Substitutions in a minibinder against Wphvirus Gp66

Target sequence: MSIRSVKVDNGKYEIRFNEQTGDLSVFRHGELWGNEVGNKFVLSVLHRIEELQEKEEELTKKLDEAVGLIDECTDAMDDVHLGGTTLYNEATDFVWNHNKQR

Starting binder sequence: SQDAEDRAVAARIARIADRLEGRPISKDIAILLLIPIRYLRYLLSQIDPDSPYGRFLRRLRAQLRRLFRRNAAN

Predicted structure:
Amino acid sequence: MSIRSVKVDNGKYEIRFNEQTGDLSVFRHGELWGNEVGNKFVLSVLHRIEELQEKEEELTKKLDEAVGLIDECTDAMDDVHLGGTTLYNEATDFVWNHNKQR
Amino acid sequence: SQDAEDRAVAARIARIADRLEGRPISKDIAILLLIPIRYLRYLLSQIDPDSPYGRFLRRLRAQLRRLFRRNAAN
């Protein structure tokens, strides 16, 4: 599907974006809304952007914590001579690839 | 007043842009940013493009065009 949908103001507005053409349309209460300009709508969109930024930061922090736990698990696997197993290799690869993005 | 409201909107956009600088932007955030840019397109034509407000909005618009141009190519 090449159309992406983003909801604003608890679903009152829906912004649809066609990734193939770059077309942007706005729906209000489920109907195509042709007059999308106004300070209230713009401020609602800015608020939604801020909410998504905060959620992304929170999820990133949780992911970093989860990766750290996985790293501790691989250390414990080494301590009991489970290095070289498929699970160990997949876990260490995951940790390595995550840390490489930093 | 309208000037104060415009400055408040610009300040929020500046904060959003600071958080985005040098970092990947999710597609949802990028799509949402198109609305403030489209809303202010006429106002940008009425505002001195060399003012700090006008320059900031042009830079943000350019970054979003670059992002969506890459995504459309893929």
């Amino acid at each position: 599907m090449s159309i992406r949908s983003v909801k604003v103001d608890n679903g009152k507005y829906e912004i649809r974006f066609n990734e193939q053409t770059g077309d942007l349309s706005v729906f209000r209460h489920g109907e195509l809304w042709g007059n999308e300009v106004g300070n209230k709508f713009v401020l609602s969109v800015l608020h939604r952007i801020e909410e998504l930024q905060e959620k992304e930061e929170e999820l990133t922090k949780k992911l970093d914590e989860a990766v750290g736990l996985i790293d501790e698990c691989t250390d414990a696997m080494d301590d009991v001579h489970l290095g070289g197993t498929t699970l160990y290799n997949e876990a260490t690869d995951f940790v390595w690839n995550h840390n490489k993005q930093r | 007043s309208q000037d104060a409201e415009d400055r408040a909107v610009a300040a929020r956009i500046a904060r959003i842009a600071d958080r985005l600088e040098g970092r990947p932007i999710s597609k949802d955030i990028a799509i949402l940013l198109l609305i403030p840019i489209r809303y202010l397109r006429y106002l940008l034509s009425q505002i001195d493009p060399d003012s700090p407000y006008g320059r900031f909005l042009r830079r943000l618009r350019a970054q979003l065009r670059r992002l969506f141009r890459r995504n459309a190519a893929n």

The site on Gp66 combines a helical face, running from Asn39 to Glu57, with strands carrying Arg4, Val6, Ile15, Phe17 and Leu24. It is largely hydrophobic, with charged residues around it. The 74-residue binder lays its first helix along the target's helical face, while its second reaches both that face and the strands. All structures and changes in binding described here come from computation, not from laboratory measurement. Each design is made from, and compared with, the best one so far, called the template.

Asparagine in place of Asp6, together with leucine in place of Pro36, is expected to raise the binder's affinity for the target. Position 6, in the first helix, has no steady target contact in either form. In the second helix, Pro36 rests against target Val45 and Leu46, and leucine extends this to Val42. Binder Ile35 also gains target Ile15 and Val26, and binder Arg38 forms a hydrogen bond to the backbone of target Leu24, although a few other contacts lapse. Leucine plausibly fills the hydrophobic patch better and makes a more regular helix, but the two substitutions are not separated. Both are carried forward in the new template.

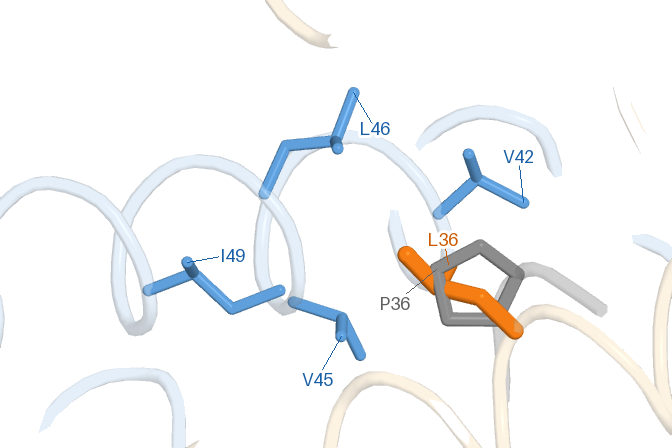
Leucine in place of Pro36 near target Val42, Val45, Leu46 and Ile49, with the old side chain in gray, the new one in orange and target residues in blue. Each close-up shows one of several predicted models, with close polar atoms joined by dashes; the description keeps to bonds found in a majority of the models.

With valine in place of Lys27 and methionine in place of Tyr42, both in the second helix, predicted binding is about the same as for the template. Lys27 forms a salt bridge with target Glu19 but also lies near the positive Arg4. Valine keeps contact with Arg4 and removes both the attraction and the repulsion, which may offset each other. Tyr42 rests on target Asn35 and Val37, whereas methionine only grazes Glu36 and Val37. The template is unchanged.

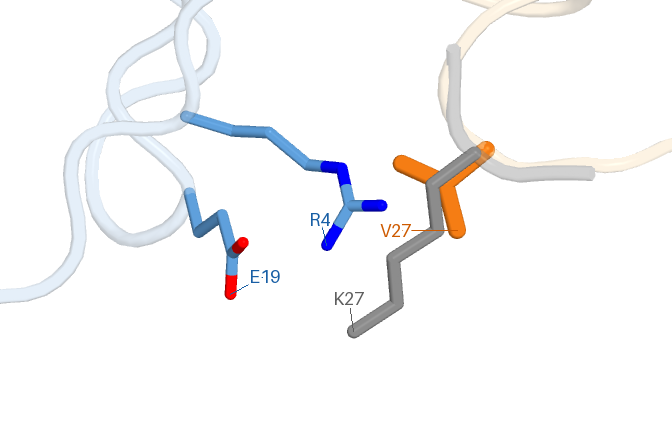
Valine in place of Lys27, with target Arg4 and Glu19.

For leucine in place of Ser26, predicted binding goes down sharply. Ser26, in the loop before the second helix, makes a hydrogen bond to target Glu56, which a leucine side chain cannot do. The variant has no reliably modelled position on the target, so its contacts are unknown. A small polar residue probably suits this spot beside an acidic group, and serine may also stabilize the start of the helix. Ser26 stays.

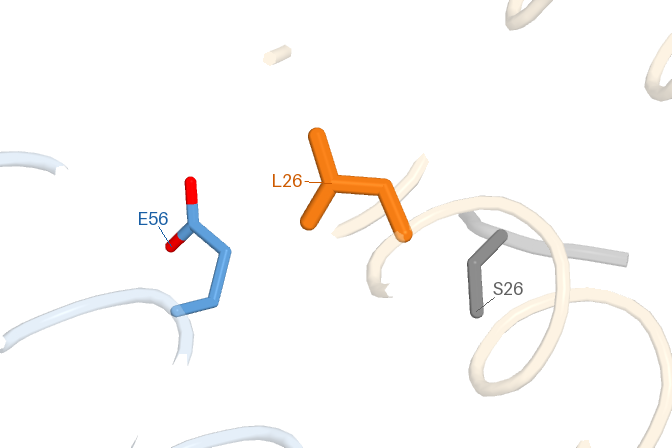
Leucine in place of Ser26, with target Glu56.

With phenylalanine in place of Arg38, in the second helix, the binder is predicted to hold the target far more loosely. Arginine both lies against target Leu24 and donates a hydrogen bond to its backbone. Phenylalanine retains only the nonpolar contact, suggesting that this strand needs a polar partner as well. Arg38 is retained.

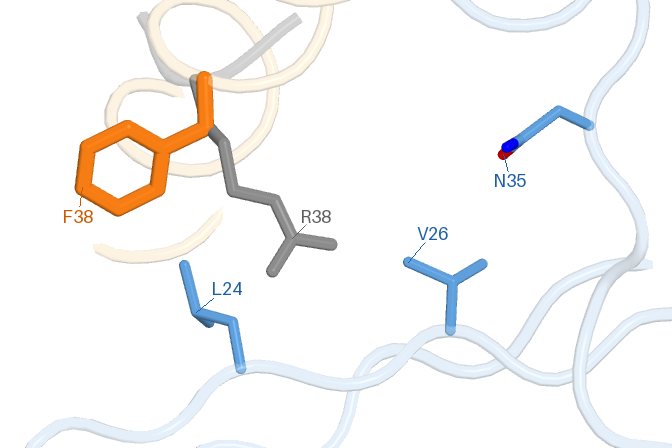
Phenylalanine in place of Arg38, with target Leu24, Val26 and Asn35.

Lysine in place of Tyr39, combined with valine in place of Leu43, is expected to lower affinity. Both sit in the binder's second helix. Tyr39 covers target Val37 and Val42 and makes a hydrogen bond to the backbone of Gly38, while lysine merely brushes Glu36. Binder position 43 has no steady target contact either way, and binder Ile35 loses target Val45. Loss of the aromatic ring is a likely cause, though valine could also weaken the helix. Neither substitution is kept.

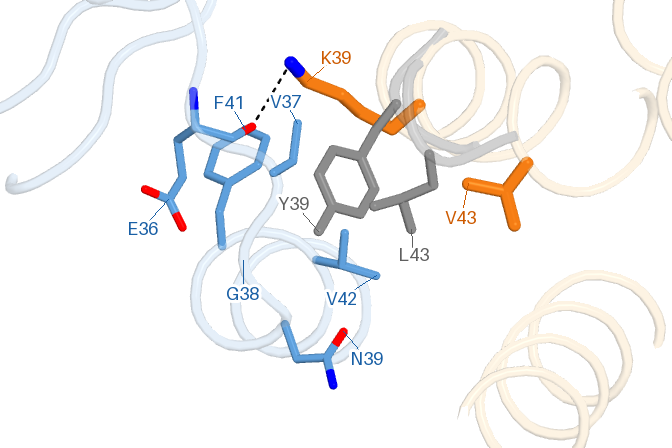
Lysine in place of Tyr39 and valine in place of Leu43, with target Glu36, Val37, Gly38, Asn39, Phe41 and Val42.

With arginine in place of Leu20 and proline in place of Asp28, modelled binding is weaker than for the template. In the first helix, Leu20 hardly reaches target Gln53, whereas arginine lies against it and adds a salt bridge to Glu56. In the second helix, Asp28 pairs with target Arg4 and contacts Val6, but proline loses both and only skims Leu52. Binder Ile31 and Leu32 also lose target Val6, and Ile31 loses Phe17. The looser hold on the strands seems to outweigh the new salt bridge, and the template stands.

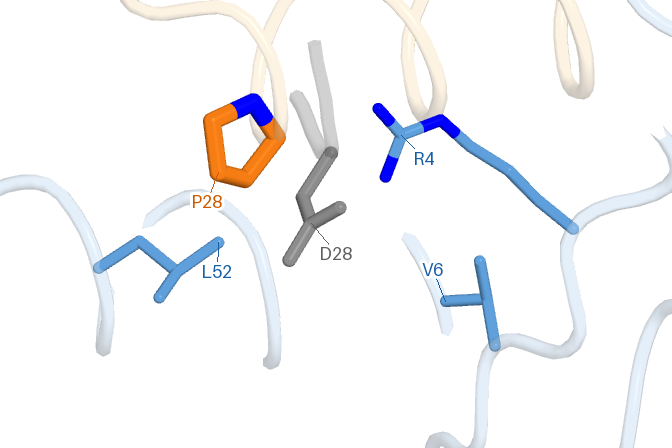
Proline in place of Asp28, with target Arg4, Val6 and Leu52.

For threonine in place of Ile13 with proline in place of Ile16, predicted binding falls steeply. These first-helix isoleucines cover the target's helical face, Ile13 at Leu46 and Ile16 at Ile49, Glu50 and Gln53. No dependable complex is obtained for the variant. Threonine offers less hydrophobic surface and proline interrupts a helix's backbone hydrogen bonds, so either could be responsible. Both isoleucines remain.

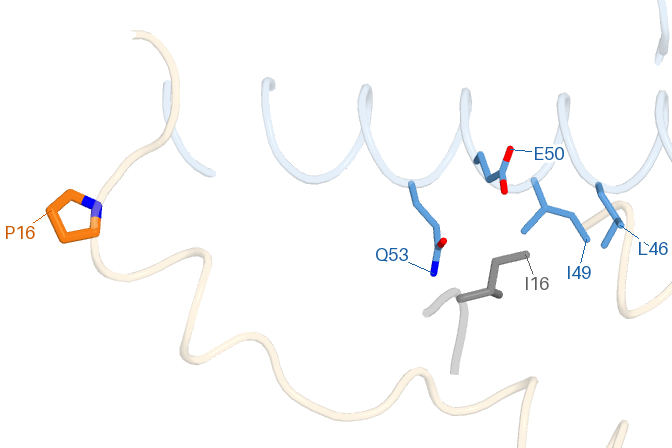
Proline in place of Ile16, laid onto the template's pose, with target Leu46, Ile49, Glu50 and Gln53.

With leucine in place of Ser26 and aspartate in place of Leu43, the binder is predicted to bind much more loosely, and it cannot be placed with confidence. Leucine again removes the hydroxyl that bonds to target Glu56, while binder Leu43 has no steady target contact to lose. Since Leu26 alone has a similarly large effect, this design says little about the aspartate. Neither is adopted.

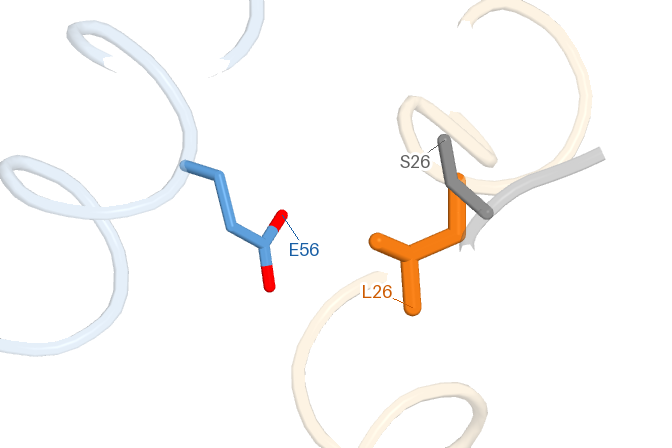
Leucine in place of Ser26, beside target Glu56.

Valine in place of Ile29 is expected to leave affinity essentially intact. Both residues contact target Leu52 from the second helix, so the extra carbon of isoleucine appears dispensable. The template keeps Ile29.

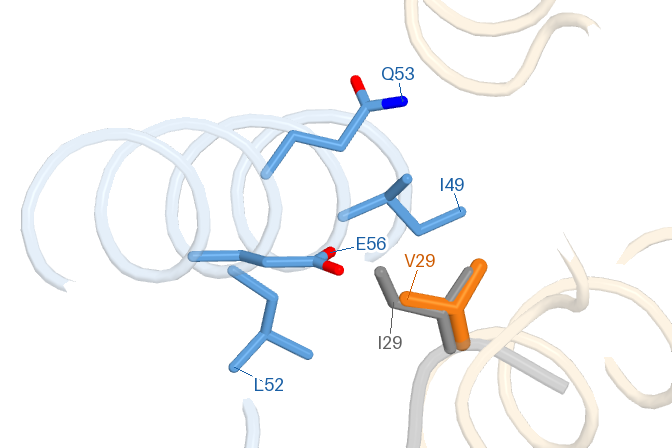
Valine in place of Ile29, with target Ile49, Leu52, Gln53 and Glu56.

With valine in place of Ile16 and phenylalanine in place of Tyr42, predicted binding is far weaker. Val16 contacts target Leu46 and Ile49 but gives up Glu50 and Gln53, and binder Arg19 loses Gln53 too. Phe42 loses target Asn35 and scarcely meets Val37. New hydrogen bonds from binder Glu5 and Tyr39 to target Asn39 do not make up the difference. Methionine at position 42 is tolerated in an earlier pair, which points toward the shorter residue at 16 without isolating it. The pair is discarded.

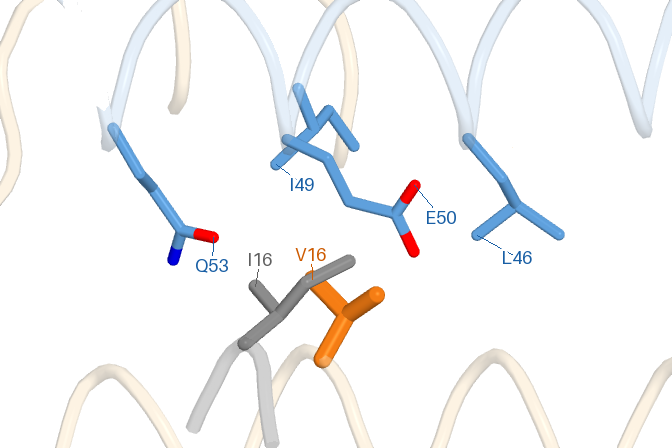
Valine in place of Ile16, with target Leu46, Ile49, Glu50 and Gln53.

For methionine in place of Leu36, predicted binding stays about level. Methionine keeps target Val42 and Val45 but loses Leu46, which binder Ile16 picks up. The patch apparently accepts either of these similarly sized hydrophobic side chains. Leu36 stays in the template.

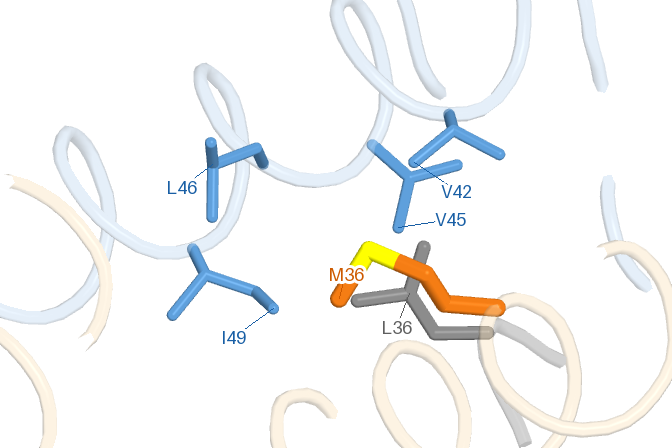
Methionine in place of Leu36, with target Val42, Val45, Leu46 and Ile49.

With tyrosine in place of Arg38, the binder is predicted to bind more loosely. Like phenylalanine, tyrosine lies against target Leu24 without the backbone hydrogen bond. The penalty is smaller, a difference the contacts do not clearly explain. Both results suggest that an aromatic ring cannot replace arginine's long, flexible hydrogen-bond donor, and Arg38 is kept.

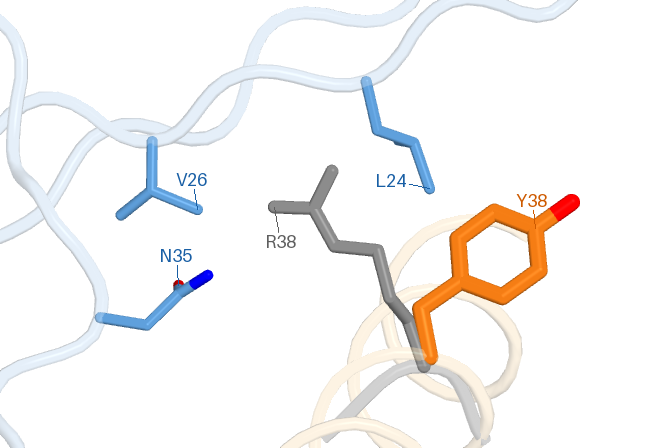
Tyrosine in place of Arg38, with target Leu24, Val26 and Asn35.

Phenylalanine in place of Leu20, along with methionine in place of Leu33, is expected to reduce affinity. Phe20 makes fuller contact with target Gln53, while position 33, in the second helix, only grazes target Ile49 in either form. Some contacts appear elsewhere, but binder Ile16 loses target Glu50 and its backbone hydrogen bond to Gln53, and binder Lys27 loses its salt bridge to target Glu19. The bulky ring may shift the first helix, though methionine could contribute. The template is unchanged.

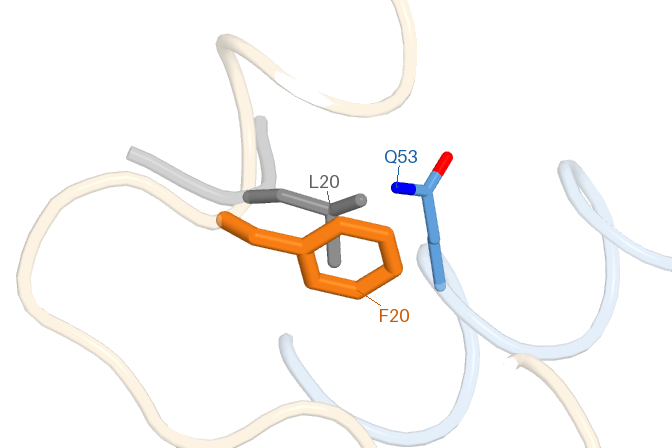
Phenylalanine in place of Leu20, with target Gln53.

With arginine in place of Lys27, computed binding is about the same as for the template. Arginine preserves the contact with target Arg4 and the salt bridge to Glu19. Together with the earlier valine design, this suggests a permissive position. Lys27 remains.

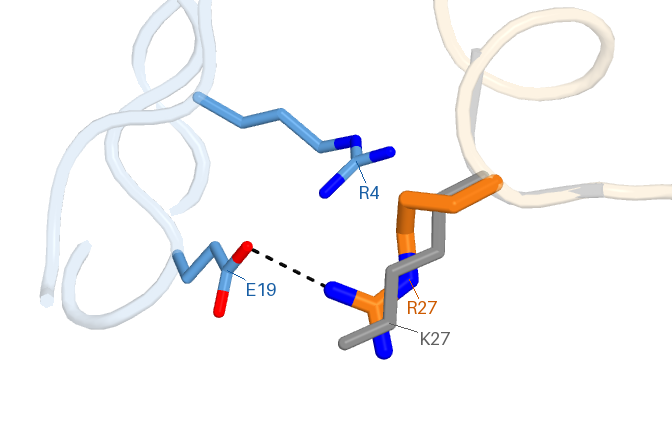
Arginine in place of Lys27, with target Arg4 and Glu19.

For asparagine in place of Asp18 with proline in place of Leu36, predicted binding drops greatly, and no trustworthy pose emerges. Asp18, in the first helix, has no steady target contact, whereas Leu36 covers target Val42, Val45 and Leu46. Proline may underfill this patch and bend the helix. However, the starting binder has a modelled complex with Pro36, so the combination may matter. Neither substitution is carried forward.

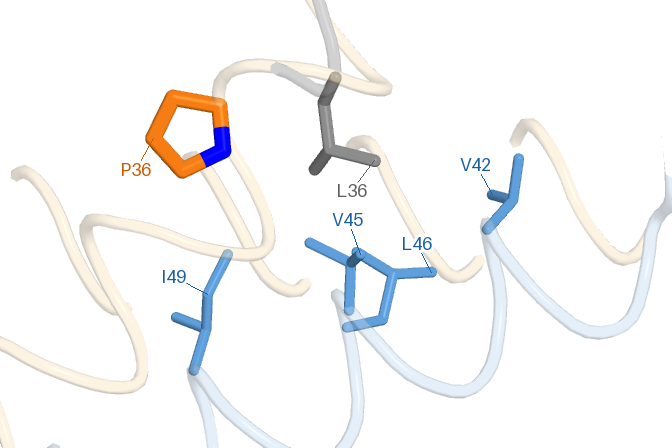
Proline in place of Leu36, laid onto the template's pose, with target Val42, Val45, Leu46 and Ile49.

With glutamine in place of Ile13 and valine in place of Leu32, the binder is predicted to bind far more loosely, again without a reliable placement. Ile13 rests on target Leu46, and Leu32, in the second helix, spans strand Val6 and helical Val45, Arg48 and Ile49. Polar glutamine may suit Leu46 poorly, and valine may be too short to bridge the two surfaces. Their shares cannot be separated, and the template stands.

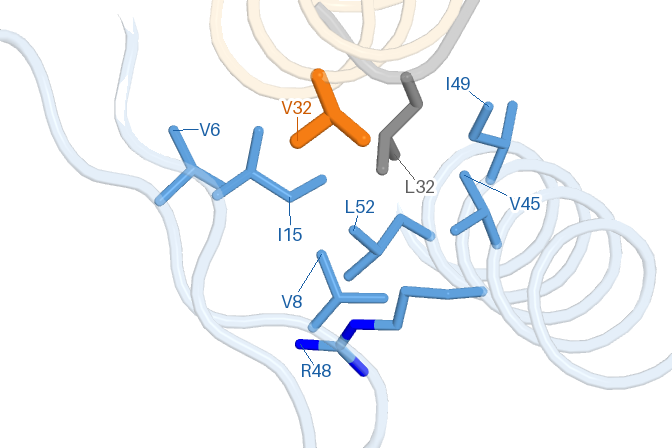
Valine in place of Leu32, with target Val6, Val8, Ile15, Val45, Arg48, Ile49 and Leu52.

Glycine in place of Ile25 is expected to raise affinity. Neither residue has a steady target contact from this position in the loop between the first two helices. The changes lie along the first helix, where binder Asn6 gains a hydrogen bond to target Asn39 and binder Val9 meets target Asn39 and Leu43, while binder Ile16 and Arg19 release target Gln53. Glycine's backbone freedom may let this helix settle differently. The substitution is carried forward.

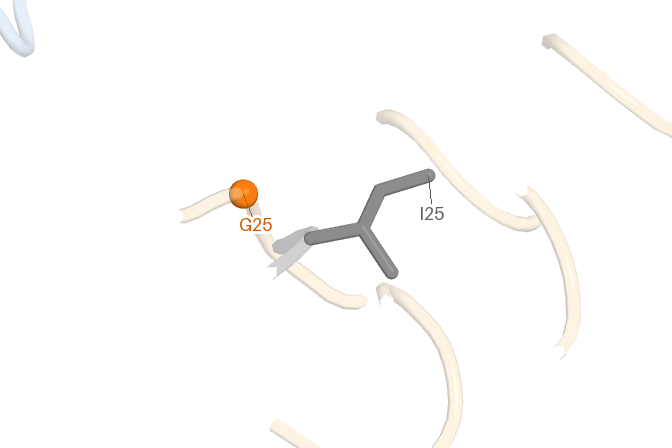
Glycine in place of Ile25, with no target residue close enough to be drawn.

This design, carrying Asn6, Gly25 and Leu36, is the best overall. Its interface is modelled with confidence, and it is predicted to bind far better than the starting binder.

Final binder sequence: SQDAENRAVAARIARIADRLEGRPGSKDIAILLLILIRYLRYLLSQIDPDSPYGRFLRRLRAQLRRLFRRNAAN

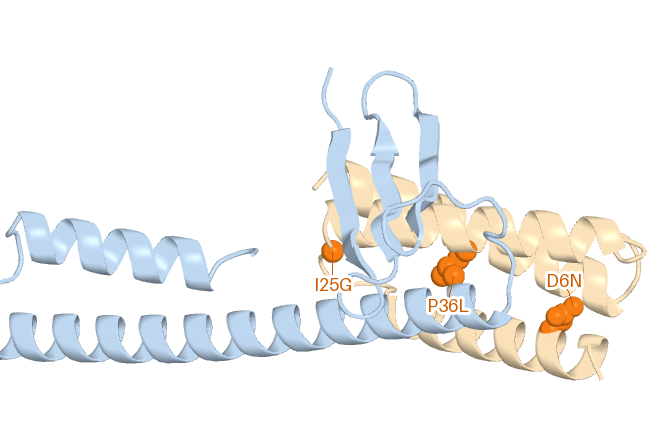
The final complex, with the target in pale blue, the binder in pale orange and side chains that differ from the start as orange spheres.

Against Gp66, the predictions favor a hydrophobic center supplied by two helices. Binder Ile13 and Ile16 cover target Leu46 and Ile49, binder Leu32 bridges strand and helix, and binder Ile31, Leu34 and Ile35 lie against the strands. Leucine or methionine suits position 36, facing target Val45. Around this center, the favored binder residues are aspartate at 28 for target Arg4, arginine at 38 for target Leu24 and Glu36, and tyrosine at 39 for target Val37 and Val42. In the loop, the predictions favor glycine at 25 and serine at 26, while positions 27 and 29 allow some variation. They argue against leucine at 26 and aromatic rings at 38. Less certainly, because the evidence comes from paired substitutions, they also argue against prolines in the contacting helices, bulkier residues at 20, and shorter or polar residues at 13, 16 and 32.